# Minibinder design against an archaeal tetracyclin repressor-like protein

An arginine stands out at one end of this target's binding site, where the starting binder surrounds it with acidic and hydrophobic side chains. The target is a tetracyclin repressor-like C-terminal domain-containing protein from Archaea, and the binder is a 93-residue minibinder. All structures and binding changes here are computed, not measured.

Target sequence: MDYYPSVALTPEFRQRIEDSMHGIIMTIPTLKQEYPKLKGDWKFEHDFDFIYGIIIGQILGSCLTAFKMVHEREATSEEILMIGEIIESYFPLIRNEIMHA

Starting binder: DKNEKVIEKVEEEALKEIEKLEDEKDKEEAREYLKEQVNLQLAVYRLLKKRAKKNGKDPEKTLKGIARYLALVLRKAAFNMLDMIKYRAELRQ

Predicted starting complex, target first:
């Protein structure tokens, strides 16, 4: 882990993006109910991976947008990696919600 | 189209919250972000609507649940944006 002094990735900012991630995770039951209607047109083969990709994409976009809004600049490559580590810590929860929602 | 109205109603709710912000530049940024997100969700819905029509289906009945999902995604994006702008305003103080 890098120990550089990033004023942007404070505990308070991390908590806010984690709250946003939980909000997106809460949309999984609705997506599970509706995704079969997309299958014929969008022709994906593995339902779990399709849902997983949608949710991770939304979370990543949300985190990067939140960074840009709060700090009024793009995240650096190193800050993007740190955000990625936060997101990865949620992969087990995301997978569990997809399987059991 | 009733399903488009469901998405647009989320826009109306978010706009009410945007107008409560104190800083006019923050309001402008929030309105611009909201417009982009609404346009995105409506574009997705309209793509699916075009496909439903080509398949001989009634889009309003076929896509009701999908439209509600898109509105939920829009709501989460819009209110997360508001939270971040309010947090930024706190940091500036």
């Amino acid at each position: 882990m890098d120990y550089y002094p990033s004023v942007a990735l404070t505990p308070e900012f991390r908590q806010r993006i984690e709250d946003s991630m939980h909000g997106i995770i809460m949309t999984i039951p609705t997506l599970k109910q509706e995704y079969p209607k997309l299958k014929g047109d969008w022709k994906f083969e593995h339902d779990f991976d399709f849902i997983y990709g949608i949710i991770i994409g939304q979370i990543l976009g949300s985190c990067l947008t939140a960074f840009k809004m709060v700090h009024e600049r793009e995240a650096t490559s190193e800050e993007i990696l740190m955000i990625g580590e936060i997101i990865e810590s949620y992969f087990p929860l995301i997978r569990n919600e997809i399987m059991h929602a | 189209d009733k399903n488009e109205k469901v998405i647009e109603k989320v826009e109306e709710e978010a706009l009410k919250e945007i107008e409560k912000l104190e800083d006019e530049k923050d309001k402008e940024e929030a309105r611009e972000y909201l417009k982009e997100q609404v346009n995105l969700q409506l574009a997705v819905y309209r793509l699916l609507k075009k496909r439903a029509k080509k398949n001989g289906k009634d889009p309003e009945k076929t896509l009701k649940g999908i439209a509600r999902y898109l509105a939920l995604v829009l709501r989460k994006a819009a209110f997360n944006m508001l939270d971040m702008i309010k947090y930024r305003a706190e940091l500036r103080q």

Each step makes replacements in the reference, the best binder so far, which stays the same unless a step improves on it.

Step 1. L48→T in binder helix 2 joins I66→T and R92→M in helix 3. L48 packs against target L38 and W42, I66 meets K37, and R92 pairs with E72. These replacements weaken predicted binding. T48 hydrogen-bonds to target W42, but T66 and M92 only graze the surface. New contacts with target D41 apparently cannot repay the lost packing and salt bridge.

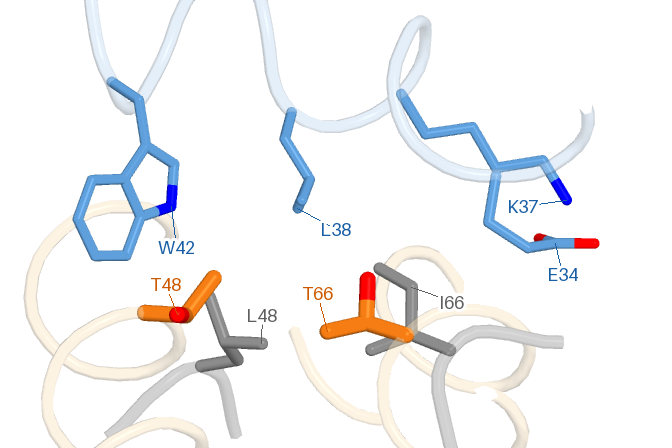
Binder I66→T and L48→T (old side chains gray, new orange) with target E34, K37, L38 and W42 (blue). These views use one predicted model apiece and draw its polar contacts as dashes; the text goes by what most predictions agree on, which may be fewer bonds.

Step 2. R51→L, Y69→K and L91→I come together. Binder Y69, in helix 3, lies against target T30 and L31 and hydrogen-bonds to Q58, while R51 and L91 skim D41 and V70. The model suggests much looser binding. No reliable pose emerges; a charge beside the target's hydrophobic L31 may be costly.

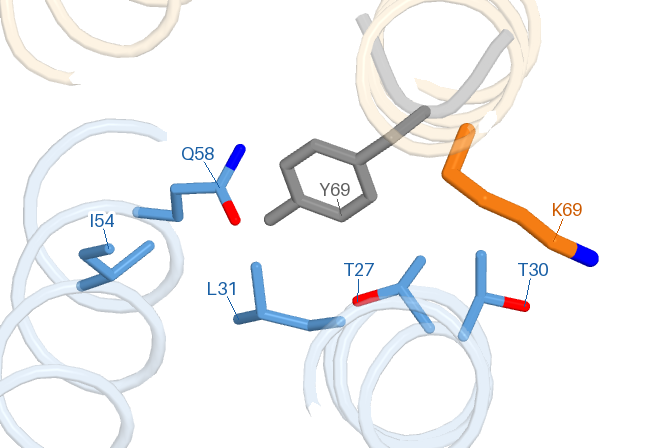
Binder Y69→K with target T27, T30, L31, I54 and Q58.

Step 3. N55→R accompanies R88→M. N55 brushes target D41, while R88 hydrogen-bonds to the target's M69 backbone and rests against V70 and E72. According to the prediction, the binder becomes far worse at holding the target. Its placement is uncertain, possibly because methionine cannot supply arginine's hydrogen bond.

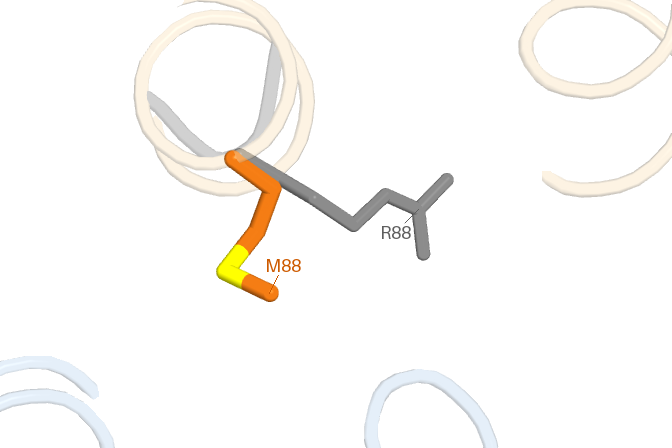
Binder R88→M, with the old binder laid onto the new pose and no target residue near enough to draw.

Step 4. Y69→I, Y87→Q and R88→I all alter helix 3. Y69 and R88 make the contacts described above, and Y87 covers target E12, F13, R16 and V70. This binder is predicted to bind far more weakly than the reference. It cannot be placed reliably, perhaps for want of the aromatic rings and the backbone hydrogen bond.

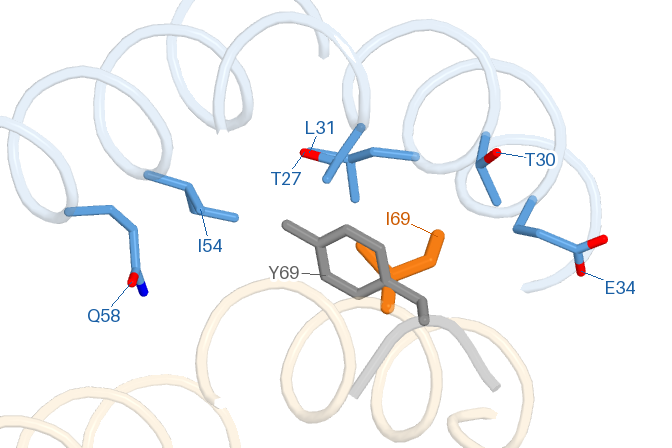
Binder Y69→I with target T30, L31, I54 and Q58.

Step 5. Y69→F, N80→H and R92→K change the partners of target Q58, of S20 and S62, and of E72, respectively. The combination is expected to weaken binding greatly. F69 loses the Q58 hydrogen bond, H80 keeps its bonds and presses against target S20 and A66, and K92 retains the salt bridge. The missing hydroxyl or crowding at binder position 80 may contribute, but the contacts hardly explain so large a drop.

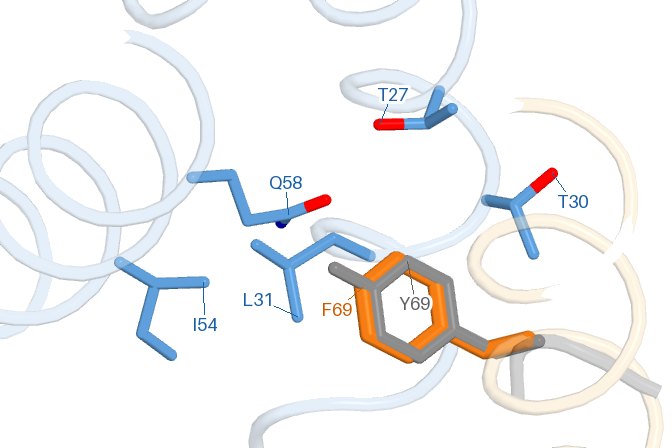
Binder Y69→F with target T30, L31, I54 and Q58.

Step 6. T62→Y and K76→N replace helix 3 residues that respectively graze target K37 and lie over G23. The pair strengthens predicted binding and is carried forward. Y62 packs against target K37 with a backbone hydrogen bond, N76 bonds to the G23 backbone, and binder L72 shifts from target T27 to T30. Glycine leaves its backbone accessible, which probably suits a short amide, while the ring may support the lysine's long stem.

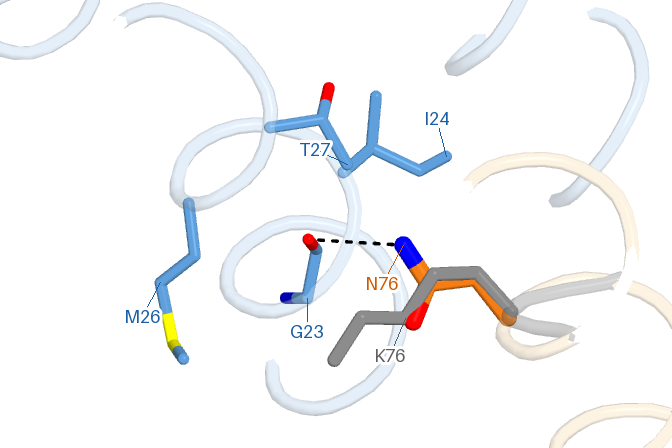
Binder K76→N with target G23, I24, M26 and T27.

Step 7. R51→K and N55→K in helix 2 join N80→T. In the reference, R51 leans on target D41, N55 has no steady partner, and N80 hydrogen-bonds to S20. The modeled complex suggests tighter binding, and this design becomes the reference. K51 stays against target D41, K55 forms a salt bridge with it, and T80 both bonds to and packs against S20. The charge pair and the compact threonine may each help.

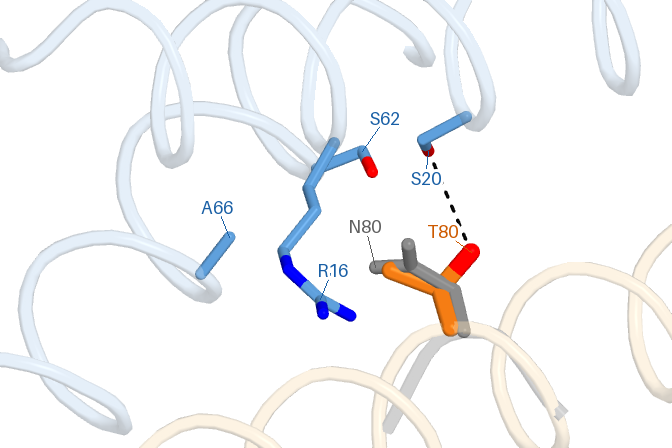
Binder N80→T with target R16, S20, S62 and A66.

Step 8. Y33→I in helix 2 comes with T80→F. Y33 covers target T65 and M69, and T80 holds S20. The prediction makes this binder worse at holding the target. I33 scarcely reaches M69, and F80 spreads across target R16, I17, S20, S62 and A66 without the hydrogen bond. Binder M84 loses target I17, suggesting that the new ring crowds its neighbor.

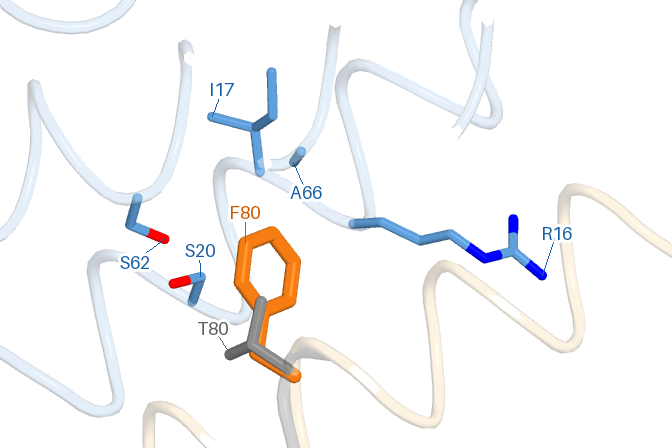
Binder T80→F with target R16, I17, S20, S62 and A66.

Step 9. L48→F is paired with Y69→F. L48 touches target L38, while Y69 covers T27, T30 and L31 and bonds to Q58. Computed binding is weaker than the reference's. F48 adds contact with target W42, and F69 keeps its packing but loses the bond. That uncompensated loss, or extra bulk at binder position 48, may be responsible.

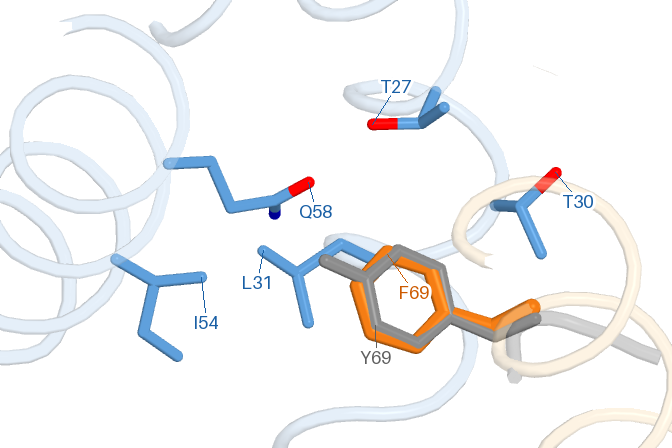
Binder Y69→F with target T27, T30, L31 and Q58.

Step 10. L48→Y, Y62→T and G65→Y are combined. L48 meets target L38, Y62 holds K37, and G65 skims T30 and E34. Binding is expected to fall sharply. Y48 gains a hydrogen bond to target W42 and Y65 rests on E34, but T62 keeps only the backbone bond to K37, and binder K51 leaves D41. The added rings may disturb the fit.

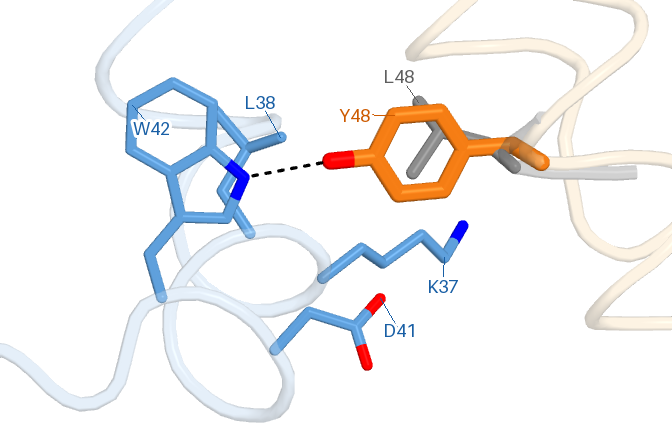
Binder L48→Y with target K37, L38, D41 and W42.

Step 11. Y69→F and L72→R, both at residues against target T30, accompany M84→Q. Binder M84 nestles among target R16, I17, A66, M69 and V70. The set greatly weakens predicted binding. No trustworthy complex results; a polar amide plausibly suits that largely hydrophobic pocket poorly, although the other replacements may share the blame.

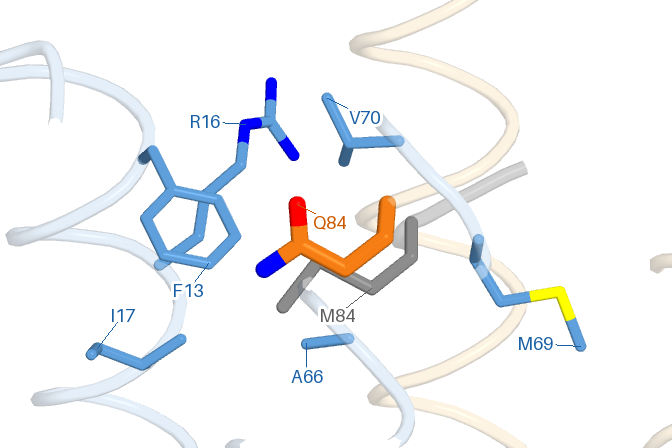
Binder M84→Q with target F13, R16, I17, A66, M69 and V70.

Step 12. K55→N, Y62→T and N76→K restore starting residues where the reference holds target D41, K37 and G23. The modeled complex suggests a much looser hold. N55 and T62 only brush their partners, and K76 covers G23 without a hydrogen bond. Losing these polar links together likely explains the decline.

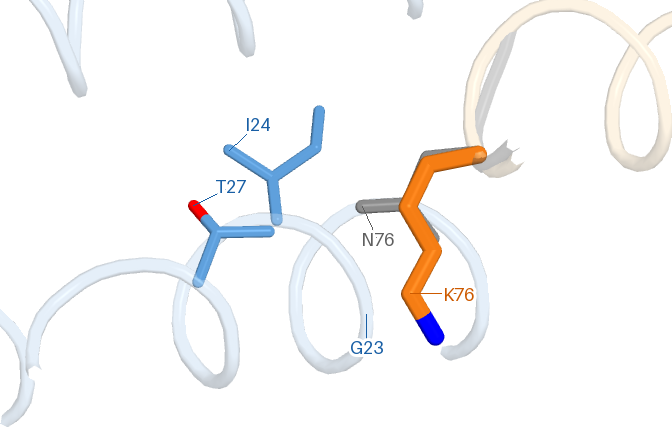
Binder N76→K with target G23, I24 and T27.

Step 13. N76→S, D83→A and R88→H run along helix 3. N76 and R88 bond to the target backbone at G23 and M69, and D83 forms a salt bridge with R16. By the prediction, the binder holds the target far less well. Its pose is unresolved; alanine cannot pair with arginine, and the shorter serine and histidine may not reach the backbone.

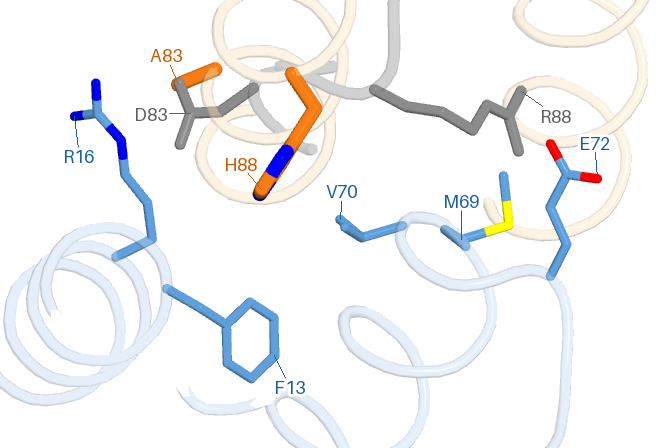
Binder R88→H and D83→A with target F13, R16, M69, V70 and E72.

Step 14. L47→E, Y69→W and L72→Q are made together. L47, in helix 2, has no steady target contact; Y69 covers target T27, T30 and L31 and bonds to Q58, and L72 touches T30. This binder is predicted to bind more strongly and becomes the reference. W69 gives up target T27 and Q58 but reaches I54, Q72 adds a hydrogen bond to T30, and E47 remains without a partner. The larger ring's reach and the new bond may outweigh the lost hydroxyl.

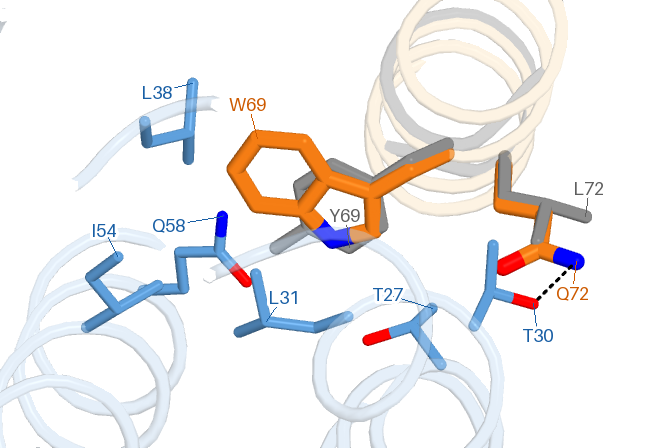
Binder Y69→W and L72→Q with target T27, T30, L31, I54 and Q58.

Step 15. L48→N, M84→R and R92→P replace the partners of target L38, the pocket around I17 and A66, and E72. They are expected to weaken binding severely. No dependable pose is found. Burying a charge, losing leucine's packing and putting proline in a helix are all plausible causes.

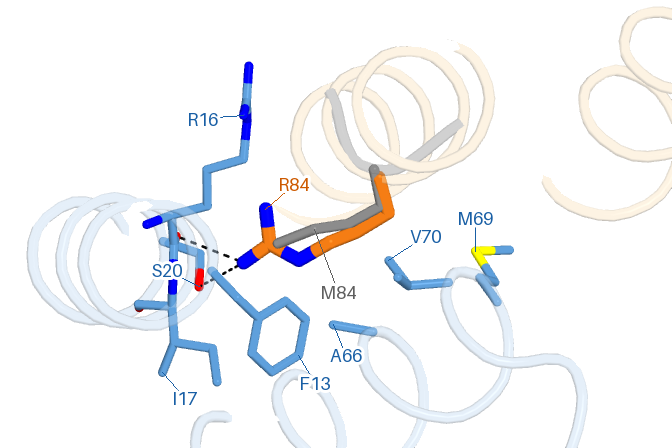
Binder M84→R with target R16, I17, A66, M69 and V70.

Step 16. L48→E, Q72→H and N76→T alter residues that pack against target L38 and hydrogen-bond to T30 and G23. Together they weaken modeled binding greatly. E48 still meets L38, H72 moves to target T27, and T76 lies against G23 and I24, but those hydrogen bonds vanish. Binder K51 and K55 also release target D41, perhaps because the new acid competes for them.

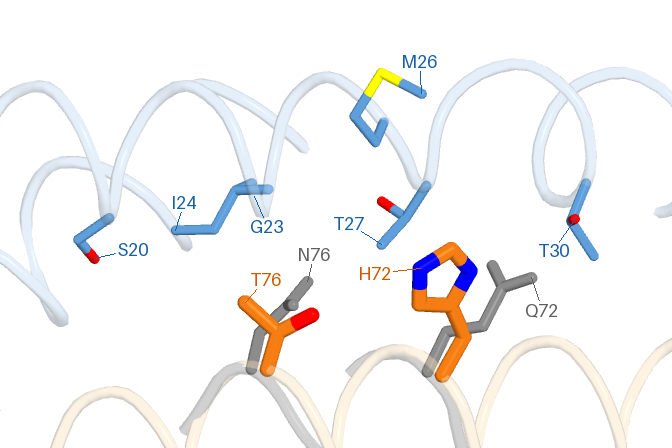
Binder N76→T and Q72→H with target G23, I24, T27 and T30.

Step 17. E29→F in helix 2 accompanies Y87→K. E29 grazes target M69, and Y87 covers E12, F13, R16 and V70. The modeled complex suggests far looser binding. F29 settles against M69, but K87 keeps only R16, and binder N76 and T80 lose their hydrogen bonds. Lysine probably lacks the ring's breadth and may be repelled by the target arginine.

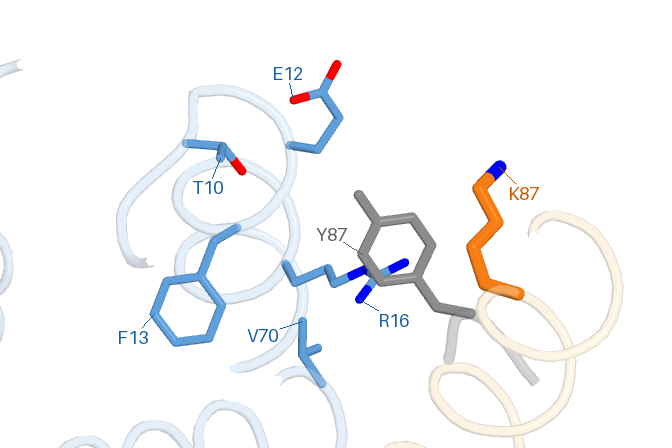
Binder Y87→K with target T10, E12, F13, R16 and V70.

The best design comes from step 14 and is predicted to bind far better than the start. It carries L47→E, R51→K, N55→K, T62→Y, Y69→W, L72→Q, K76→N and N80→T.

Final binder: DKNEKVIEKVEEEALKEIEKLEDEKDKEEAREYLKEQVNLQLAVYRELKKKAKKKGKDPEKYLKGIARWLAQVLRNAAFTMLDMIKYRAELRQ

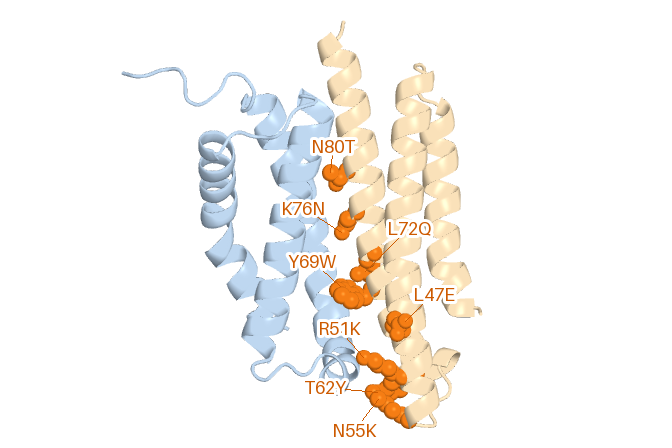
The final complex, with the target pale blue, the binder pale orange and side chains that differ from the start as orange spheres.

No replacement is tested alone, so individual preferences are inferences. The predictions favor an interface carried by binder helix 3, with hydrophobic M84 in the pocket, aromatic Y87 and acidic D83 and E90 around target R16, and long R88 reaching the target backbone. Along that helix they favor compact hydrogen-bonding residues at 76 and 80, glutamine at 72, tryptophan at 69 and tyrosine at 62. On helix 2 they favor Y33, L48 and lysines facing target D41. They disfavor polar or charged residues at binder position 84, rings at 80, polar or aromatic replacements at 48, and loss of the rings at 69 and 87.